User: What chemical problem does a binder face on stage V sporulation protein G from Nitrospina sp.?

Model: The site mixes exposed hydrophobic side chains on strands with charged and polar groups on the surrounding strands, loops and helix. A binder has to cover the greasy parts without stranding charges away from water. All structures and binding changes here come from computational prediction, not measurement.

User: Here is the target: MEITAIKIFPFEPGGLQKNLKAYAEITVDDALILKGIKIFEKENGGIFITYPAIQGKDQTFHDIVIPTNPNIKKQIRDAIVEVYKKTRK

And the starting minibinder, 91 residues long: MKKKKKSLDERIDDVFEEKLDELAEALRNVSSLSEAKEIFRNVLSKLLSYLREQGAEEYLEDFGVMFFIFFQDKRGGMSEEDFKKILKEVQ

Predicted structure:
Amino acid sequence: MEITAIKIFPFEPGGLQKNLKAYAEITVDDALILKGIKIFEKENGGIFITYPAIQGKDQTFHDIVIPTNPNIKKQIRDAIVEVYKKTRK
Amino acid sequence: MKKKKKSLDERIDDVFEEKLDELAEALRNVSSLSEAKEIFRNVLSKLLSYLREQGAEEYLEDFGVMFFIFFQDKRGGMSEEDFKKILKEVQ
Repeated sequence: MEITAIKIFPFEPGGLQKNLKAYAEITVDDALILKGIKIFEKENGGIFITYPAIQGKDQTFHDIVIPTNPNIKKQIRDAIVEVYKKTRK
Repeated sequence: MKKKKKSLDERIDDVFEEKLDELAEALRNVSSLSEAKEIFRNVLSKLLSYLREQGAEEYLEDFGVMFFIFFQDKRGGMSEEDFKKILKEVQ
């Protein structure tokens, strides 16, 4: 699996949740665009992401993008973090 | 010179990600909010214990809030009051 594009959409600082910094979109194998990835920044400067989800009938959220193994999860996170850090400068 | 391989912040971030994974996995098969909150408490306790062991007590509240944000993004349903109570109990 190859991430062939990454777009970062910064979130406005005046939002309700100050720790949500940006949305991301990734293109996989020049074939699929995954949208709705959220980028959060912790107080120590560390970054974590969440995947897009939909709300089920039971009022809980269910991810619609799920990395199937640790290597893929790390690949997606590291790629997004690298681009995000370059963009926010 | 034991910290040459990874900085403290890098180690803390790695453990944070591990605990997010643990929480997400445990929540997959849980339907009740009561069970979900107990899982949240247990995993958060492990994270905060690690932070205390590393002398990173300044981040306990912030990492707790990030854990709550993640829980709400993955499942939802926990009140801020319940979160604050849990956070106080596990510190």

Each step mutates the best binder design so far and is compared with it. Do Phe16→Leu and Lys74→Tyr leave binding better or worse?

Model: Much worse, by prediction. In the starting binder, Phe16 in helix 1 rests on target Lys42 and Phe48, while Lys74 in helix 3 forms a salt bridge with target Asp63. The variant cannot be placed reliably, and either mutation could be responsible.

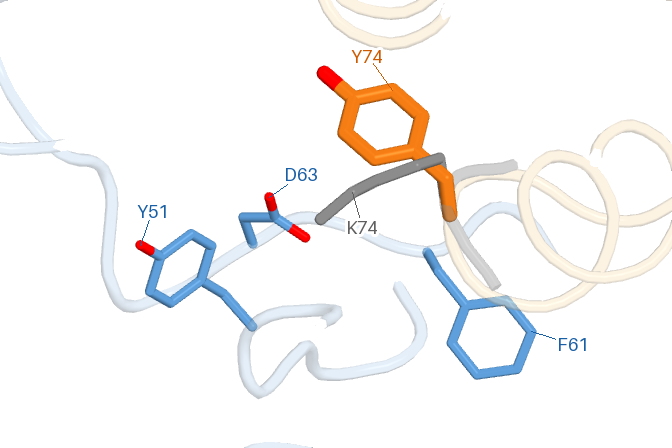
Lys74→Tyr overlaid on the earlier pose near target Tyr51, Phe61 and Asp63, with the old side chain gray, the new orange and the target blue. Here and below, any dashes link polar atoms that lie close in one sampled model; the text counts only contacts that most of the models share.

User: State whether Asp9→Glu with Met66→Phe is favourable or unfavourable.

Model: Strongly unfavourable in the model. Asp9 only grazes target Asn44, but Met66 in helix 3 lies against target Asn19, Lys42 and Phe48. A rigid ring may fit there less easily than flexible methionine, though no dependable pose emerges to check this.

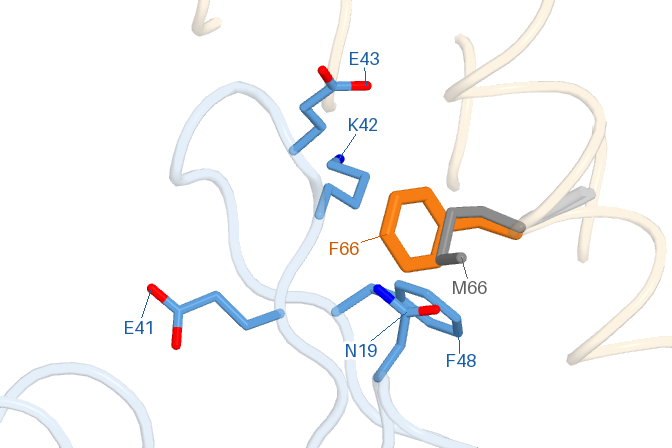
Met66→Phe beside target Asn19, Lys42 and Phe48.

User: Does Lys74→Phe alone damage the interface?

Model: Yes, predicted binding suffers. The binding arrangement becomes uncertain, and phenylalanine cannot pair with target Asp63. This lone mutation suggests that the lysine matters.

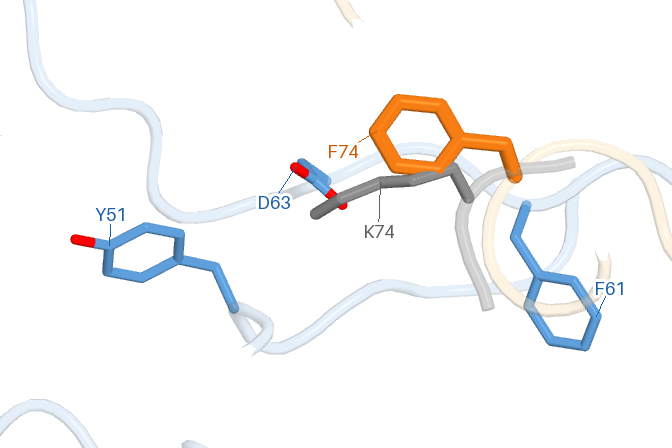
Lys74→Phe overlaid on the earlier pose near target Tyr51, Phe61 and Asp63.

User: Is the variant with Lys74→Arg and Arg75→Tyr better, worse or the same?

Model: Predicted to be worse, again without a trustworthy pose. Arginine keeps the charge that faced target Asp63, so either its shape fits poorly or the loop misses Arg75, which lay against target Thr60.

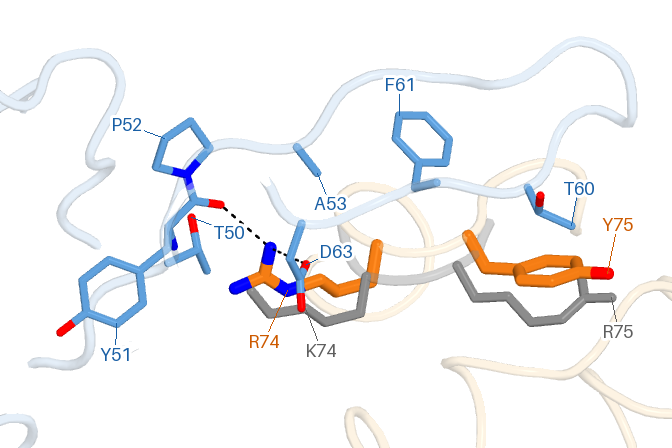
Lys74→Arg and Arg75→Tyr near target Thr60, Phe61 and Asp63.

User: Would Leu20→Met with Tyr59→Asn hurt binding?

Model: No, the model shows little effect. Methionine takes over leucine's hydrophobic contact from helix 1 to target Phe48, while Asn59 gives up tyrosine's contacts with target Glu43 and Asn44. The binder shifts, losing some contacts and gaining others. The starting design stays.

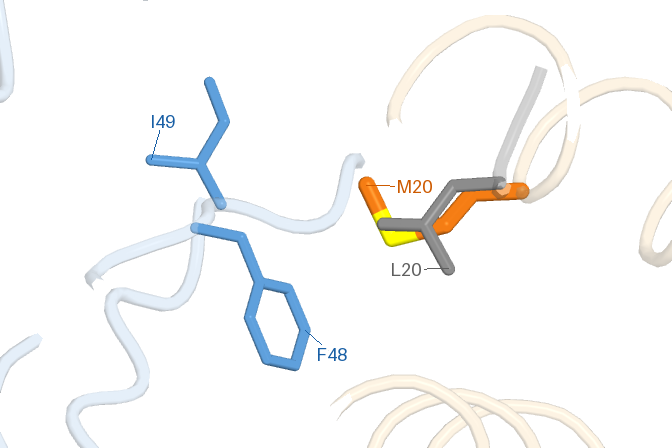
Leu20→Met beside target Phe48 and Ile49.

User: Do Met66→Phe and Ile69→Val leave binding better or worse?

Model: Worse, as computed. Phe66 keeps methionine's partners and adds target Phe40 and Glu41, while the shorter Val69 holds target Phe40 but loses Asn19. Touching more residues need not mean fitting better. Both variants with Phe66 fare poorly, though neither isolates it.

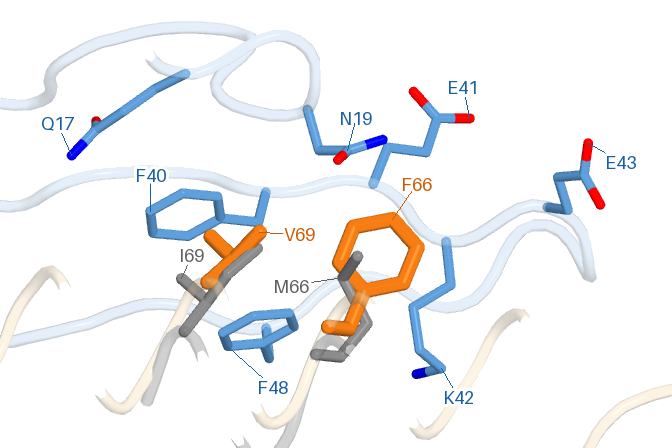
Met66→Phe and Ile69→Val near target Asn19, Phe40, Lys42 and Phe48.

User: Is Glu17→Asp with Glu58→Tyr favourable or unfavourable?

Model: Neither; the prediction looks neutral. Asp17 in helix 1 adds a salt bridge to the existing contact with target Arg77, and Tyr58 loses a faint touch on target Glu43. Water may compete with the new ion pair. Neither mutation is kept.

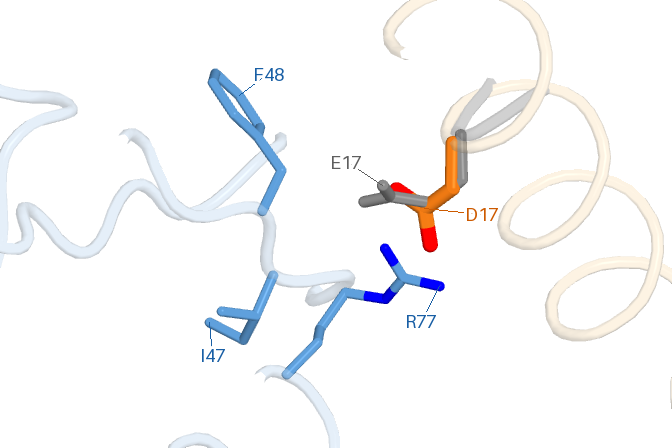
Glu17→Asp near target Ile47, Phe48 and Arg77.

User: Does Tyr59→Glu damage the interface?

Model: Yes, modelled binding suffers. This helix 3 position trades packing on target Glu43 and Asn44 for a salt bridge with target Lys42. The binder shifts, and its Asp13 and Phe16 lose that lysine. Since the Asn59 variant holds up, the added charge seems a likelier cause than the missing ring.

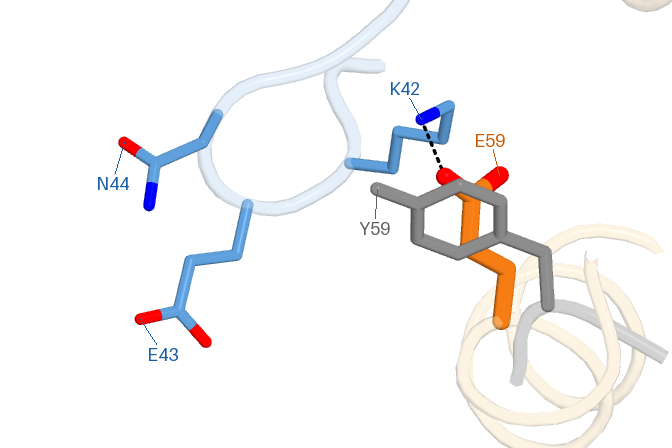
Tyr59→Glu beside target Lys42, Glu43 and Asn44.

User: Is Phe63→Arg better, worse or the same?

Model: Far better, by prediction, and it becomes the best design so far. Phe63 in helix 3 lay against target Lys42 and Asn44. Arginine instead packs on target Gly45 and hydrogen-bonds to its backbone, which probably suits this polar turn better than a ring does.

The pose shifts, and binder Asp62 now forms a salt bridge with target Lys42. Binder Asp13 and Phe16 lose that lysine, as in both position 59 variants, so that loss does not decide the outcome.

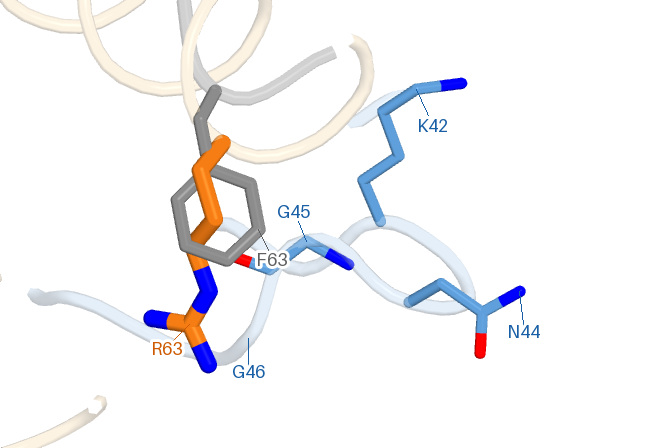
Phe63→Arg beside target Lys42, Asn44, Gly45 and Gly46.

User: Would Val65→Glu hurt binding?

Model: Yes, it is predicted to hurt. Valine in helix 3 packs on target Lys42, and glutamate adds a salt bridge to it. However, binder Arg63 loses its hold on target Gly45. A second acid at this lysine may pull the helix out of position.

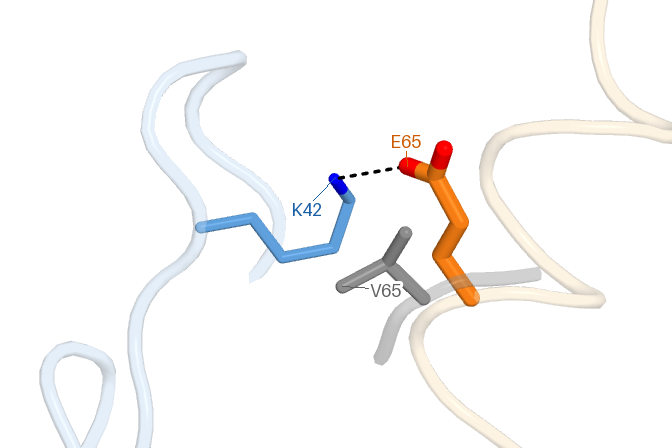
Val65→Glu beside target Lys42.

User: Do Glu17→Asn and Asp73→Thr leave binding better or worse?

Model: Better in the model, and both are carried forward. Asn17 still touches target Arg77, without the salt bridge glutamate makes in this pose. Thr73 in helix 3 stays on target Phe40 and Thr50, but loses aspartate's salt bridge to target Lys38 and hydrogen bond to Thr50. Binder Asp14 gains a salt bridge with target Lys74.

A neutral side chain may be easier to bury beside an aromatic ring, but the credit belongs to the pair.

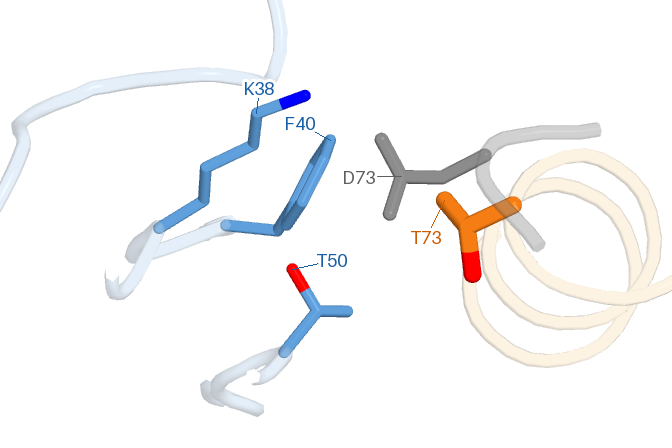
Asp73→Thr near target Lys38, Phe40 and Thr50.

User: State whether Asp62→Gln with Ile69→Glu is favourable or unfavourable.

Model: Unfavourable, as computed. Gln62 still touches target Lys42 and Asn44 but loses the salt bridge. Glu69 hydrogen-bonds to target Asn19, yet leaves target Gln17 and Phe48 and puts a charge against Phe40. Both mutations plausibly cost something.

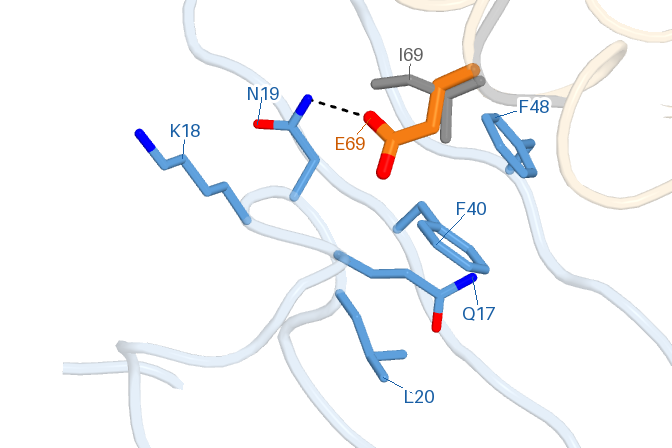
Ile69→Glu near target Gln17, Asn19, Phe40 and Phe48.

User: Does Phe16→Met damage the interface?

Model: No, predicted binding holds. The side chain moves from target Phe48 to Gly46, and binder Asn17 gains a hydrogen bond to the backbone of target Ile47. The ring seems replaceable, but with no clear gain Phe16 stays.

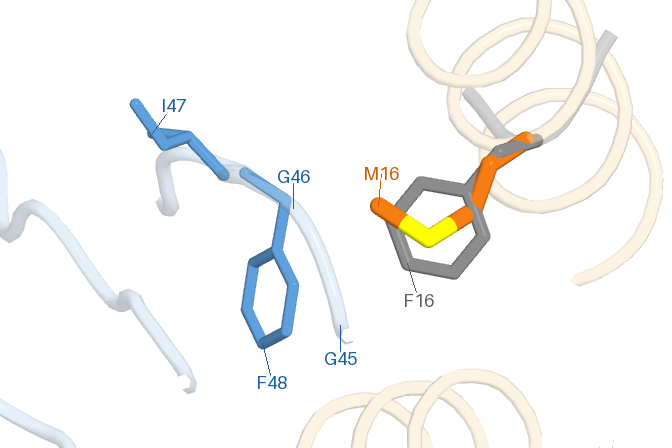
Phe16→Met near target Gly46, Ile47 and Phe48.

User: Is the variant with Arg28→Gln and Gly76→Pro better, worse or the same?

Model: Better by prediction, making it the best design so far. Neither old residue has a lasting target contact. Gln28 in helix 1 just brushes target His62, while Pro76, in the loop after helix 3, rests on target Phe61. Binder Phe70 also regains target Thr50. Proline packs well on aromatic rings and may stiffen the loop, although its share is not isolated.

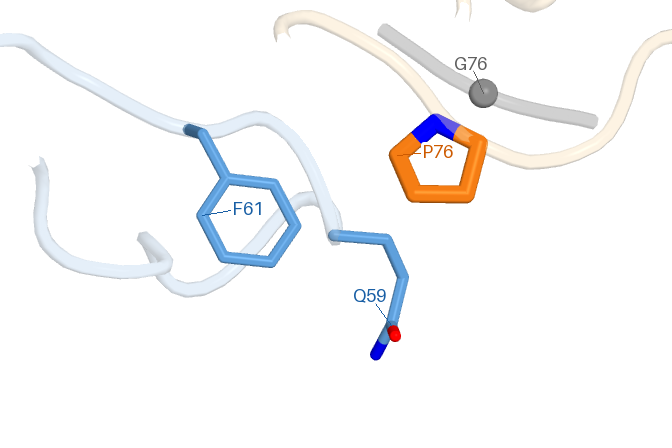
Gly76→Pro near target Gln59 and Phe61.

User: Would Asp62→Gln with Met66→Asp hurt binding?

Model: Yes, severely in the model, which finds no reliable pose. Met66 had been nestled among target Phe40, Glu41, Lys42, Gly45 and Phe48, where burying a carboxylate is probably costly. Gln62 also removes the charge paired with target Lys42.

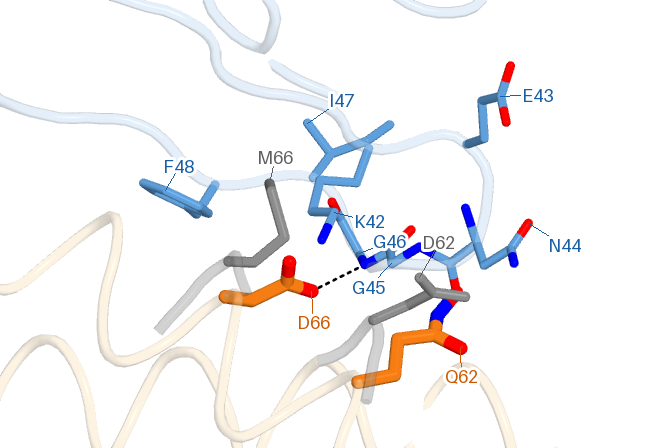
Met66→Asp and Asp62→Gln near target Lys42, Asn44, Gly45 and Phe48.

User: Do Leu20→Arg and Asp62→Ala leave binding better or worse?

Model: Predicted binding is much worse, and the placement is uncertain. Arginine introduces a charge where leucine covered target Phe48, and alanine cannot form a salt bridge with target Lys42. Either could explain it.

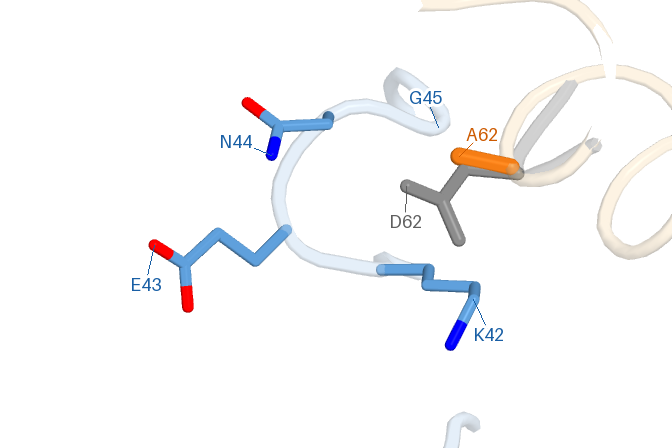
Asp62→Ala overlaid on the earlier pose near target Lys42, Glu43 and Asn44.

User: Is Asp62→Tyr with Val65→Ile favourable or unfavourable?

Model: Strongly unfavourable, as modelled. Both larger side chains keep their target partners, Lys42 and Asn44 for position 62 and Lys42 for position 65, but the salt bridge disappears. Every variant lacking Asp62 falls behind, which points to that charge, though each carries a second mutation.

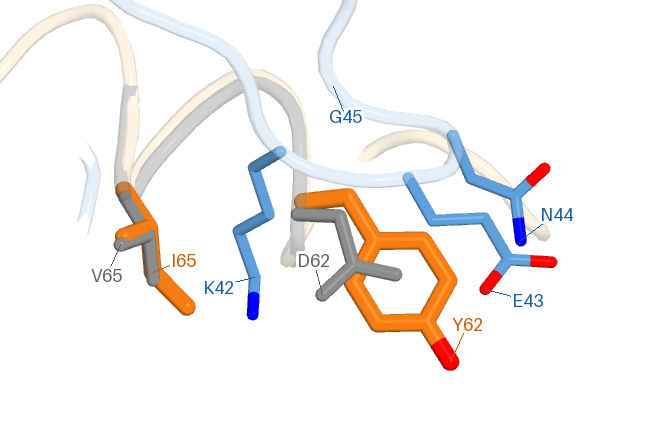
Asp62→Tyr and Val65→Ile near target Lys42 and Asn44.

User: Do Phe16→Ile and Phe70→Leu damage the interface?

Model: Yes, predicted binding suffers greatly. Ile16 no longer reaches target Phe48. Leu70 in helix 3 keeps that ring but loses target Thr50, and binder Met66 slips off target Phe40 and Glu41. New polar contacts elsewhere apparently cannot make up for the thinner hydrophobic packing.

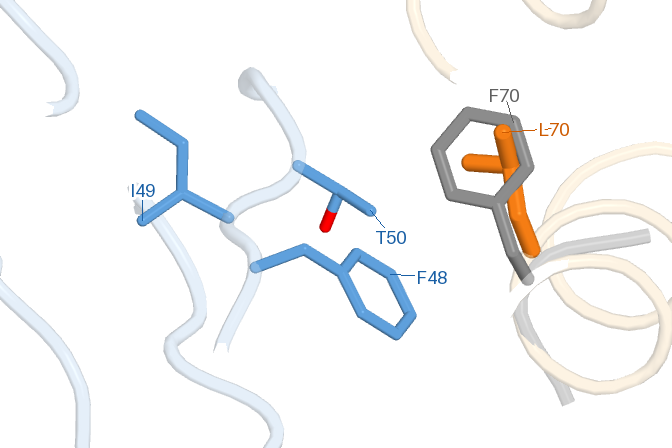
Phe70→Leu near target Phe48, Ile49 and Thr50.

User: Is the variant with Asn17→Glu and Met66→Leu better, worse or the same?

Model: Worse, by prediction. Glu17 restores the salt bridge with target Arg77. Leu66 swaps target Lys42 and Gly45 for Gly46 and Ile47, while binder Phe16 loses target Phe48 and binder Phe70 loses target Thr50. Branching at position 66 may disturb the neighbouring packing, but Glu17 could contribute too.

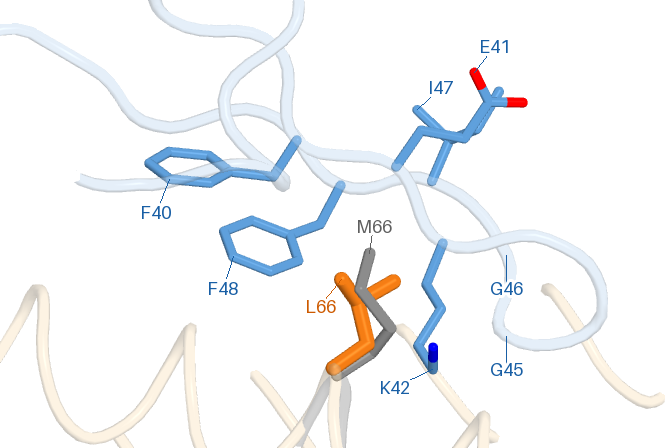
Met66→Leu near target Phe40, Lys42, Gly46 and Phe48.

User: Which design comes out best overall?

Model: The one carrying Glu17→Asn, Arg28→Gln, Phe63→Arg, Asp73→Thr and Gly76→Pro. It is predicted to bind far better than the start, with a confidently modelled interface.

Its sequence is: MKKKKKSLDERIDDVFNEKLDELAEALQNVSSLSEAKEIFRNVLSKLLSYLREQGAEEYLEDRGVMFFIFFQTKRPGMSEEDFKKILKEVQ

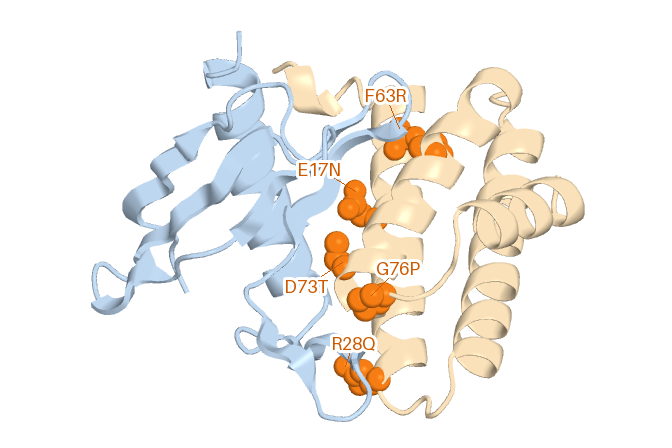
The final complex, with the target pale blue, the binder pale orange and side chains that differ from the start as orange spheres.

User: What does this target want from a binder?

Model: The predictions favor hydrophobic cover over target Phe40 and Phe48, supplied by flexible Met66 and by Ile69, Phe70, Leu20 and Phe16. Methionine appears tolerated at binder positions 16 and 20.

Around that patch, they favor a few well-placed polar groups: binder Arg63 on the backbone of target Gly45, the clearest single gain, binder Asp62 against target Lys42, and binder Lys74 against target Asp63. Neutral Asn17 and Thr73 help as a pair, as do Gln28 and Pro76, with the proline on target Phe61.

They disfavor extra acids at binder positions 59 and 65 and an aromatic ring at 74. Paired mutations also argue against charges at 20, 66 or 69, smaller side chains at 69 or 70, and replacing Asp62 or Met66. An added salt bridge is no guarantee of better predicted binding, especially when existing contacts are lost with it.